Target, a bacterial MOSC domain-containing protein: MQEQERAEITIEKGITGDLRGSQAGRQITILCESSWQNTCDEVNTELPWTTRRVNLLVDGVEFGEGDVGKTIRIGEVRLEITQETYPCSLMDKQHQGLRDALTPKWRGGVCCNVLSAGSIQVGDRVEID

Starting design, an antibody Fv: VH: QVQLRESGPGLVKPSQTLSLTCTVSGDSINKGNVIWNWIRQRPGRGLEWIGYILFGKFINYNPSLRSRIAISLETAKNQLSLRLSSVSAADTAIYYCARETLIIRDDESTLLIEFWGQGTLVTVSS VL: DIQMTQSPSSLSASVGDRVTITCRASHNIRNELNWYQQKPGKAPKLLIYAASNLQSGVPSRFSGSGSRTDFTLTISSLQPEDFAAYYCQQTDGRRDTFGQGTRLEIK

Here is the predicted structure of the unmutated complex.
């Protein structure tokens, strides 16, 4: 998985070019930087966040169960939080212990539906309503 | 329809390198959320996992064989490869390639092997 | 490593019998346990995934149960075509491991 500075987000397909972005409830996946850092500390290694294979890495915000149904805003883009992105056994196939380290406190991230389309780029402000 | 077929020499001399190829048809070897496995079955024995490659870069080997195994993808040929060095009679087995797939249902996920090759017998003998 | 202990190693039974095969994991593997059937000269075939889910095309006489460390495969009424080896597989850890197998022989 390769990092990008910009992405186009559509209501129908999530991030343009993402084959998974048509799934209702799972169009966009978001990982918090603090959650990823805590995970790496727990498994005592430094892994690129793309190991998690989510669409977006965000800083300055954290998610939990109480955030389901809330809207994330990034410029013109609006995303509705639907559920946690539960870590699966593929995580341990990449690094032993990674799945368990991602399980607490929704560290694995959140899934979203796209409510409004737009372009985003690295450095854009992220807000939760 | 996904099919996997193993190929390689049926007879290998002791101390040489066993080299097998698994040709994948009906889908790309670069497909996400799949793990490419080698598994063997020695005469009269059960299934023994050899190793896997995930995303073309995350590789893990059976510890008992680790120093002798190399698994790789040949993406241009849509092939999975196994090399096992310094073979002995103990390496005589039927060798299978297999695709392990992640299945997601109602926020549950599991790995399972749905596609197996037919297997190829490799005999290590003088 | 997660060790899988399968029992019995072999079993003889008659057509129509109910048979059970057990698999025990050395660690809690949640429900991440699959069952495979292997007929002589053939590649293994998936029967049950995630402890209890029947794979498409598998007869309903096969069922799976268990969680955490103790798992069971049941054939409710044995048929002649069920003569085979059976293997459990865990997928919870970094490395997949198989049970040592159960050879089912028909009397």
């Amino acid at each position: 998985m390769q990092e990008q500075e910009r992405a186009e987000i559509t209501i129908e397909k999530g991030i343009t070019g993402d084959l998974r972005g048509s799934q209702a409830g799972r169009q966009i996946t978001i990982l918090c930087e603090s959650s990823w850092q805590n995970t790496c500390d727990e498994v005592n290694t430094e892994l690129p966040w793309t190991t998690r294979r989510v669409n977006l890495l965000v800083d300055g915000v954290e998610f939990g169960e109480g955030d389901v149904g809330k809207t994330i805003r990034i410029g013109e883009v609006r995303l509705e939080i639907t559920q946690e992105t539960y870590p699966c056994s593929l995580m341990d196939k990449q690094h032993q212990g990674l799945r368990d380290a991602l399980t607490p406190k929704w560290r694995g991230g959140v899934c979203c539906n796209v409510l409004s389309a737009g372009s985003i780029q690295v450095g854009d402000r992220v807000e939760i309503d | 329809q996904v099919q996997l077929r193993e190929s390689g020499p049926g007879l290998v001399k002791p101390s040489q390198t066993l080299s097998l190829t698994c040709t994948v048809s009906g889908d790309s070897i670069n497909k996400g959320n799949v793990i490419w496995n080698w598994i063997r079955q020695r005469p009269g024995r059960g299934l023994e996992w050899i190793g896997y490659i995930l995303f073309g870069k995350f590789i893990n080997y059976n510890p008992s064989l680790r120093s002798r195994i190399a698994i790789s993808l040949e993406t241009a040929k849509n092939q999975l490869s196994l090399r096992l060095s310094s073979v002995s009679a103990a390496d005589t087995a039927i060798y299978y390639c297999a695709r392990e797939t992640l299945i997601i249902r109602d926020d549950e996920s599991t790995l399972l092997i749905e596609f197996w090759g037919q297997g190829t017998l490799v005999t290590v003998s003088s | 490593d997660i060790q899988m202990t399968q029992s019995p190693s072999s079993l003889s039974a008659s057509v129509g019998d109910r048979v059970t095969i057990t698999c025990r994991a050395s660690h809690n593997i949640r429900n991440e346990l699959n069952w495979y059937q292997q007929k002589p000269g053939k590649a293994p075939k998936l029967l049950i995934y995630a402890a209890s889910n029947l794979q498409s095309g598998v007869p309903s006489r096969f069922s799976g149960s268990g969680s955490r460390t103790d798992f069971t495969l049941t054939i409710s009424s044995l048929q002649p075509e069920d003569f085979a080896a059976y293997y459990c597989q865990q997928t919870d850890g970094r490395r997949d491991t198989f049970g040592q197998g159960t050879r089912l022989e028909i009397k």

All structures and effects described here come from computational prediction, and none has been confirmed by experiment. Numbering is sequential along each chain rather than by an antibody scheme. Binder residues are marked heavy or light, and unmarked residues belong to the target.

The starting design sits over a helical stretch around L90 and K93. Heavy I35, Y52, L54, L102 and L111 supply nonpolar contacts here, while light D96 pairs with the charge of K93. Heavy F55 and F58 lie against Q94, light E32 and light D92 form salt bridges with R99, and heavy D107 reaches R26. Each candidate is compared with the parent sequence, the best design up to that point.

## Candidate 1: light R30→Y + R94→I

Light R30, in CDR-L1, pairs with D100 but lies near the similarly charged R99. Light R94, in CDR-L3, grazes target D92, K93 and Q96. The combination is predicted to be deleterious, and the complex cannot be modelled reliably. Loss of the D100 salt bridge may contribute, although the mutations are not separated.

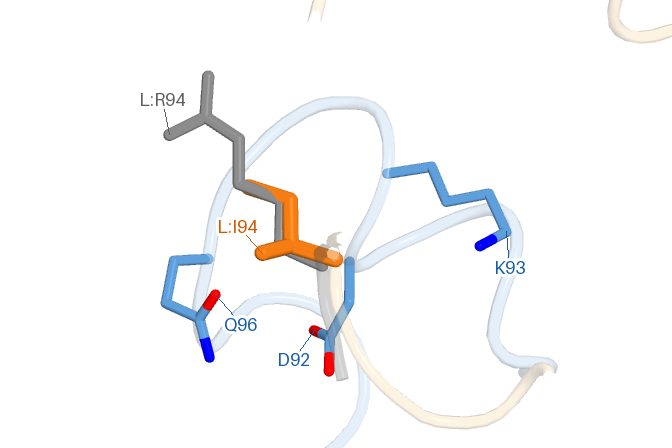
Light R94→I near target D92, K93 and Q96, with the old side chain in gray, the new one in orange and target residues in blue. Here and below, any dashes link polar atoms that lie close in one sampled model; the discussion ignores those that don't recur across predictions.

## Candidate 2: heavy F58→M

Heavy F58, in CDR-H2, rests against Q94. Methionine is expected to hurt. No dependable binding geometry emerges, but a flexible chain may be a poor substitute for a flat, rigid ring at this site.

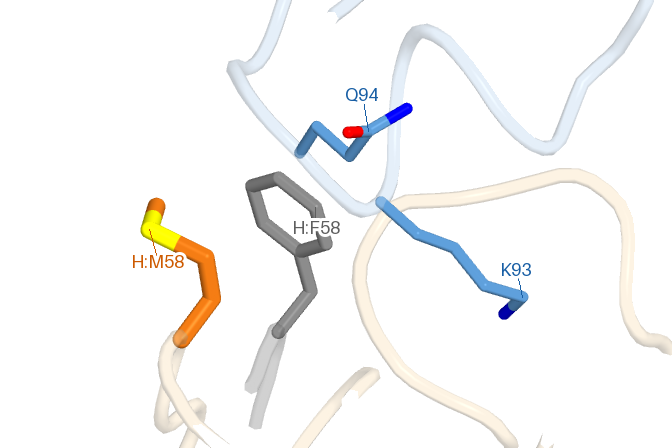
Heavy F58→M, shown with target K93 and Q94.

## Candidate 3: heavy F55→N

The CDR-H2 ring of heavy F55 contacts R53 and Q94. Its replacement is predicted to be neutral, so the parent sequence stays. Asparagine only brushes Q94, while heavy N33 settles against R53 and L90, and heavy L111 against L90. The ring appears dispensable, perhaps because neighbors compensate.

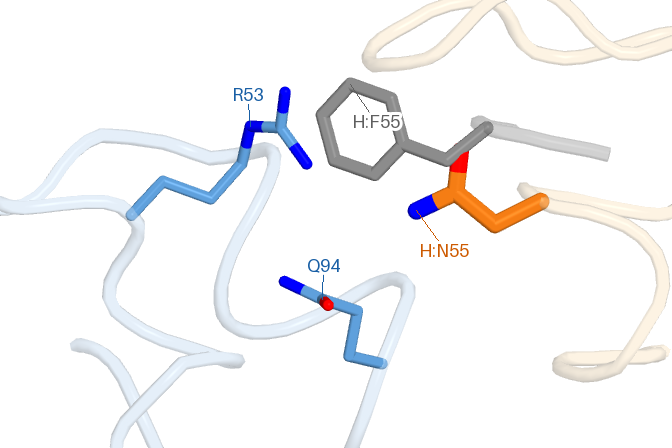
Heavy F55→N beside target R53 and Q94.

## Candidate 4: heavy L54→R + L102→D

Heavy L54 (CDR-H2) touches L90 and K93, and heavy L102 (CDR-H3) touches C88 and L90. This candidate is predicted to be strongly deleterious. Its placement on the target is uncertain. Both mutations put charge where leucines covered a nonpolar patch, a plausible cost that cannot be assigned to either alone.

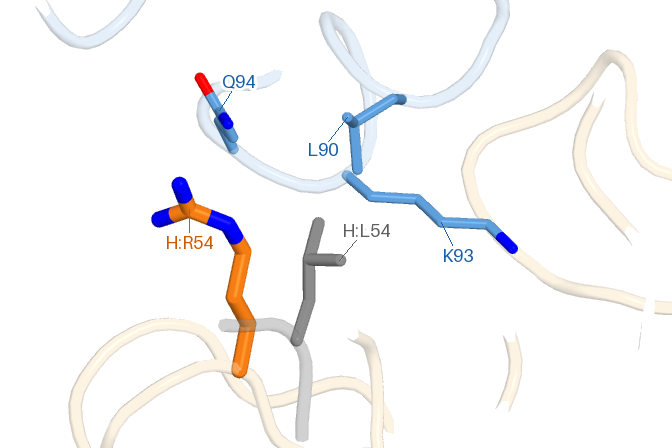
Heavy L54→R with target L90, K93 and Q94.

## Candidate 5: heavy F58→P + S109→N

Heavy F58 lies on Q94, whereas heavy S109, in CDR-H3, has only marginal contact with C88 and R99. Together the mutations are expected to hurt badly, and no trustworthy arrangement of the complex is found. Proline removes the ring and may distort the CDR-H2 backbone, but the asparagine could share responsibility.

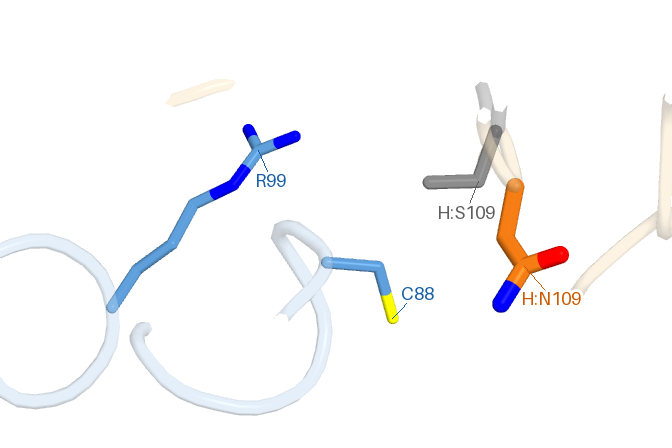
Heavy S109→N near target C88 and R99.

## Candidate 6: light R94→T

Light R94, at the fringe of target D92, K93 and Q96, is now mutated alone. The predicted effect is neutral, and the mutation is not retained. Threonine hydrogen-bonds to the backbone of target D92. Arginine thus seems unnecessary here, which casts some suspicion on light R30→Y in candidate 1, though isoleucine need not behave like threonine.

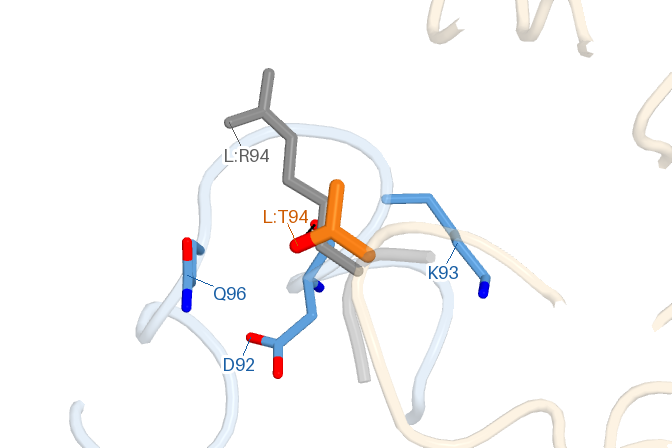
Light R94→T alongside target D92, K93 and Q96.

## Candidate 7: heavy F55→D + I104→W

Heavy F55 leans on R53 and Q94, while heavy I104, in CDR-H3, has no consistent target partner. The pair is predicted to be beneficial and enters the parent sequence. Heavy D55 forms a salt bridge with R53, and heavy W104 lies against R20 and R26. Heavy N33 also hydrogen-bonds to R53, and light R30 comes to rest against R99. A carboxylate and a broad aromatic face both suit arginines, so either mutation could account for the gain.

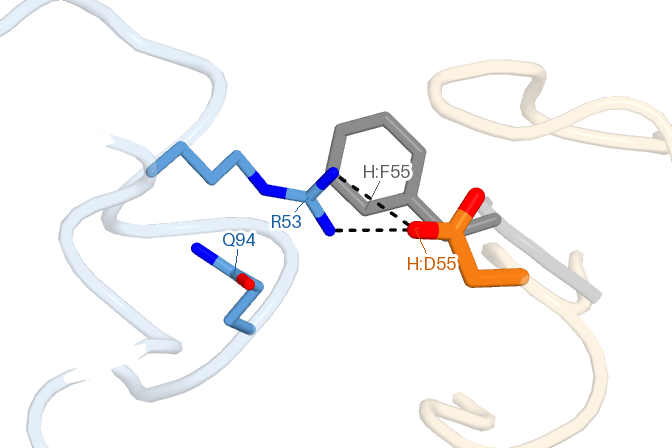
Heavy F55→D with target R53 and Q94.

## Candidate 8: heavy S109→D + L112→A

In CDR-H3, heavy S109 skims C88 and heavy L112 makes no lasting target contact. These mutations are expected to help, and both are carried forward. Heavy D109 forms salt bridges with R20 and R26, while heavy A112 remains out of contact. Heavy E108 pairs with R99 and heavy L102 meets L90, although heavy W104 leaves R26 and light D92 approaches the like-charged target D92. Charge complementarity is the likelier explanation, but an indirect effect of alanine on the loop remains possible.

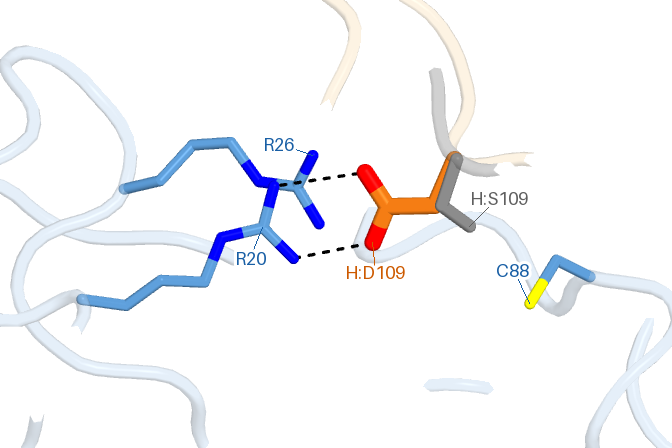
Heavy S109→D among target R20, R26 and C88.

## Candidate 9: heavy E108→R + light D92→R

Both acidic residues pair with R99. Heavy E108 also contacts Y86, and light D92 sits close to target D92. Reversing both charges is predicted to be highly deleterious. Heavy R108 scarcely reaches Y86, light R92 faces the positive charge of R99, and heavy D109 gives up R20 while gaining hydrogen bonds to S89. Replacing attraction with repulsion around R99 probably outweighs any relief of the aspartate–aspartate repulsion.

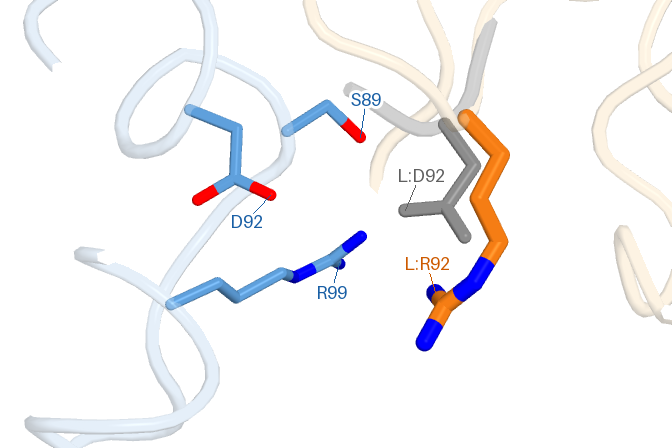
Light D92→R near target S89, D92 and R99.

## Candidate 10: heavy D109→N

Heavy D109 bridges R20 and R26, and asparagine keeps its shape without its charge. The mutation is expected to hurt. Heavy N109 makes only glancing contact with R20 and C88, and heavy E108 loses its salt bridge to R99. This single change suggests that the negative charge itself matters, supporting a role for aspartate in candidate 8.

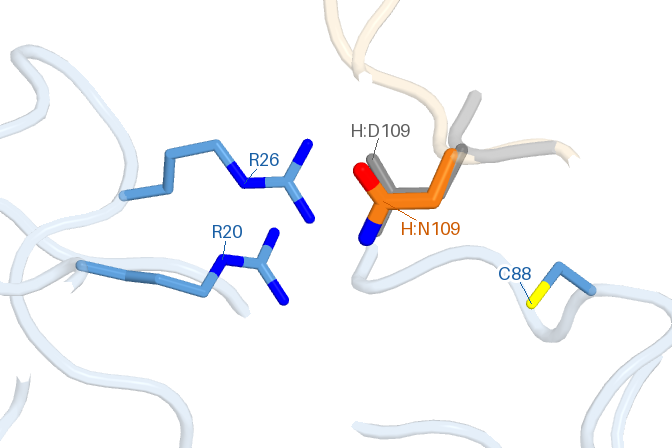
Heavy D109→N with target R20, R26 and C88.

## Candidate 11: heavy F58→I

Here the ring that covers Q94 gives way to a branched aliphatic side chain. A deleterious effect is predicted. Isoleucine still touches Q94, and new hydrogen bonds link heavy D55 to Q94 and the heavy R105 backbone to R26. However, heavy Y52 loses its hydrogen bond to the K93 backbone and heavy L111 leaves S89. As with methionine, hydrophobicity alone seems insufficient, and the ring's shape may help seat neighboring residues.

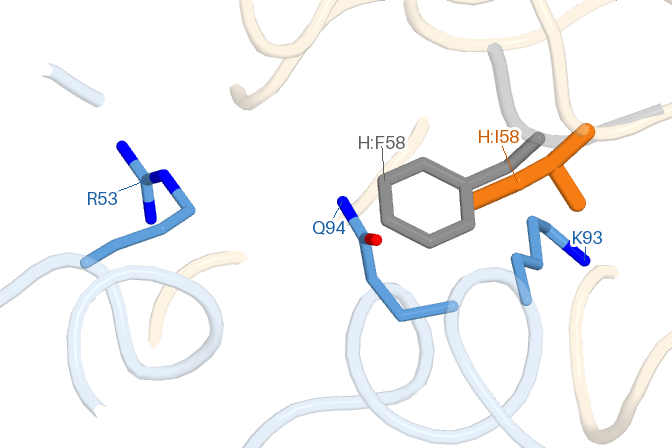
Heavy F58→I beside target R53, K93 and Q94.

## Candidate 12: heavy D107→G

Heavy D107, in CDR-H3, paired with R26 at the start but has no persistent contact in the current parent sequence. Glycine is predicted to be beneficial and is adopted. Its backbone hydrogen-bonds to Q83, on a target strand. Heavy W104 shifts from R20 to Q23 and R26, while heavy E108 releases R99. Glycine's conformational freedom may let the loop fit the surface more closely.

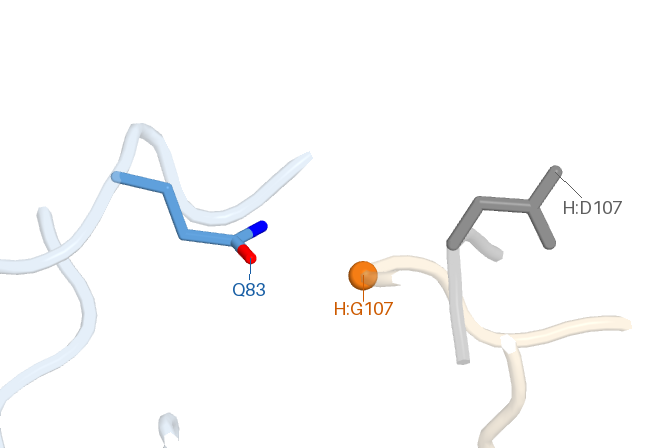
Heavy D107→G next to target Q83.

## Candidate 13: light T91→R + G93→R

These CDR-L3 residues hydrogen-bond through their backbones, light T91 to S89 and K93, and light G93 to K93. The candidate is predicted to be neutral and leaves the parent sequence unchanged. Light R91 keeps the S89 bond but brings positive charge near K93, which light R93 hardly contacts. Heavy E108 gains contact with Y86, and light D92 moves away from target D92. The contacts do not clearly explain why the losses are tolerated.

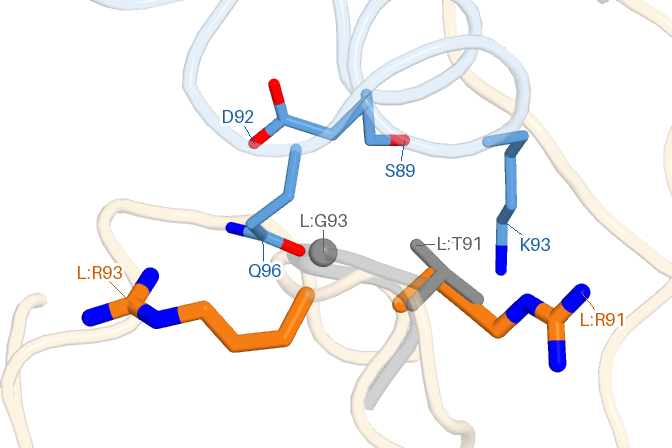
Light T91→R + G93→R with target S89, D92, K93 and Q96.

## Candidate 14: heavy W104→I

Heavy W104 lies against Q23 and R26, and this mutation restores the starting residue. The reversion is expected to hurt. Isoleucine only grazes R20 and Q23, heavy G107 loses its bond to Q83, and heavy D109 leaves C88. Salt bridges from heavy E108 to R99 and heavy D109 to R26 return, apparently without compensating. The large ring probably both covers the target and positions the loop.

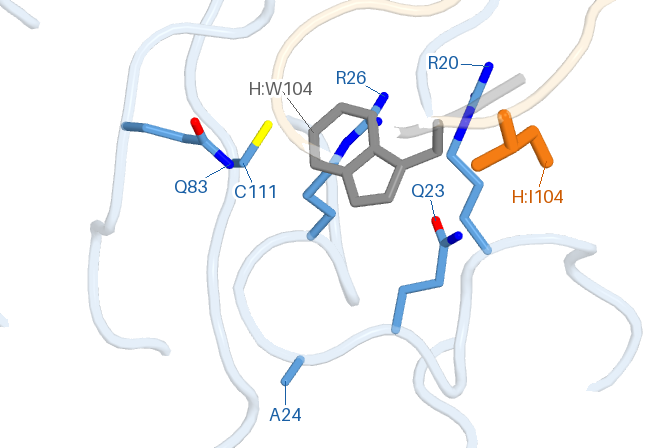
Heavy W104→I amid target R20, Q23, A24, R26, Q83 and C111.

## Candidate 15: heavy W104→E

The same tryptophan, resting on Q23 and R26, is exchanged for an acidic residue. Glutamate is predicted to be strongly deleterious. It does form a salt bridge with R20, and heavy D109 regains R26, but the heavy G107 bond to Q83 again disappears. Despite the nearby arginines, this position seems to need aromatic bulk more than complementary charge.

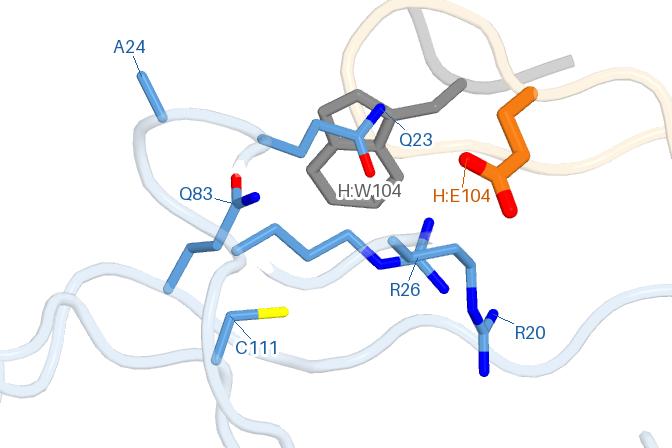
Heavy W104→E amid target R20, Q23, A24, R26, Q83 and C111.

## Candidate 16: heavy N33→L + light G93→P

Heavy N33, in CDR-H1, hydrogen-bonds to R53, and the backbone of light G93 bonds to K93. The prediction is neutral, and neither mutation is kept. Heavy L33 lies against R20 and R53, while light P93 just brushes target D92. Heavy E100 gains a salt bridge with K93 as light D92 loses its own with R99. These gains and losses may roughly cancel.

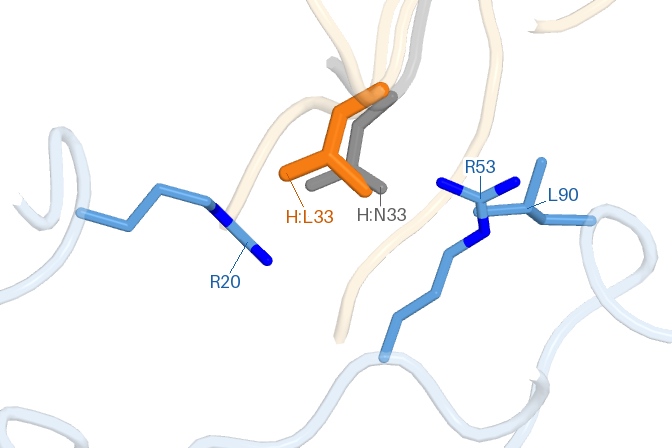
Heavy N33→L with target R20, R53 and L90.

## Candidate 17: heavy F58→R + G107→D

Heavy F58 contacts Q94, and the heavy G107 backbone bonds to Q83. Mutating both is expected to hurt substantially. Heavy R58 stays against Q94 and hydrogen-bonds to its backbone, but heavy D107 makes only faint contact with Y86. Heavy Y52 loses its bond to K93, heavy D55 its salt bridge to R53, and heavy W104 its contact with R26. Earlier single mutations favor phenylalanine and glycine at these positions, so both changes may contribute.

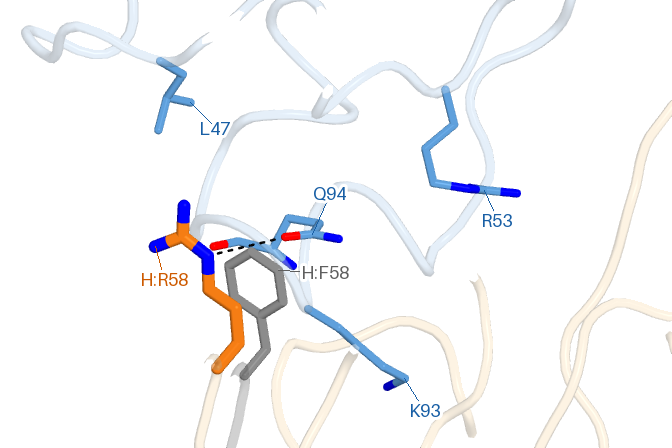
Heavy F58→R near target L47, R53, K93 and Q94.

## Resulting design

The best design overall is candidate 12: VH: QVQLRESGPGLVKPSQTLSLTCTVSGDSINKGNVIWNWIRQRPGRGLEWIGYILDGKFINYNPSLRSRIAISLETAKNQLSLRLSSVSAADTAIYYCARETLIWRDGEDTLAIEFWGQGTLVTVSS VL: DIQMTQSPSSLSASVGDRVTITCRASHNIRNELNWYQQKPGKAPKLLIYAASNLQSGVPSRFSGSGSRTDFTLTISSLQPEDFAAYYCQQTDGRRDTFGQGTRLEIK

It carries heavy F55→D + I104→W + D107→G + S109→D + L112→A, with the light chain unchanged. Its interface is modelled with confidence, and it is predicted to bind far better than the starting design.

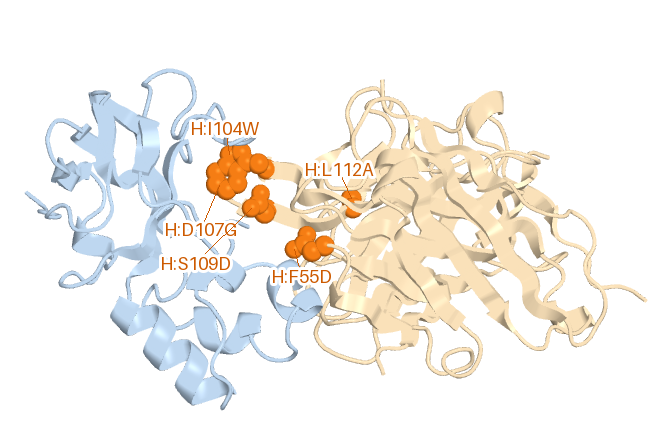
The whole final complex, with the target in pale blue, the binder in pale orange and side chains that differ from the start as orange spheres.

## What the target favors

The predictions favor a nonpolar core over L90 and K93, formed by heavy I35, Y52, L54, L102 and L111, with phenylalanine at heavy 58 against Q94. Around this core, the largely basic surface suits acidic partners: heavy D109 for R20, heavy D55 for R53, light D96 for K93, and light E32 and light D92 for R99. Of these, only heavy D109 is supported by a single mutation. CDR-H3 also does best with tryptophan at heavy 104, against Q23 and R26, and glycine at heavy 107, whose backbone reaches Q83.

Heavy 33 and light 91, 93 and 94 appear more tolerant. The predictions argue against charging the core leucines, placing arginines in the acidic positions facing R99, neutralizing heavy D109, or replacing the rings at heavy 58 and 104, even when the substitute offers a new hydrogen bond or salt bridge.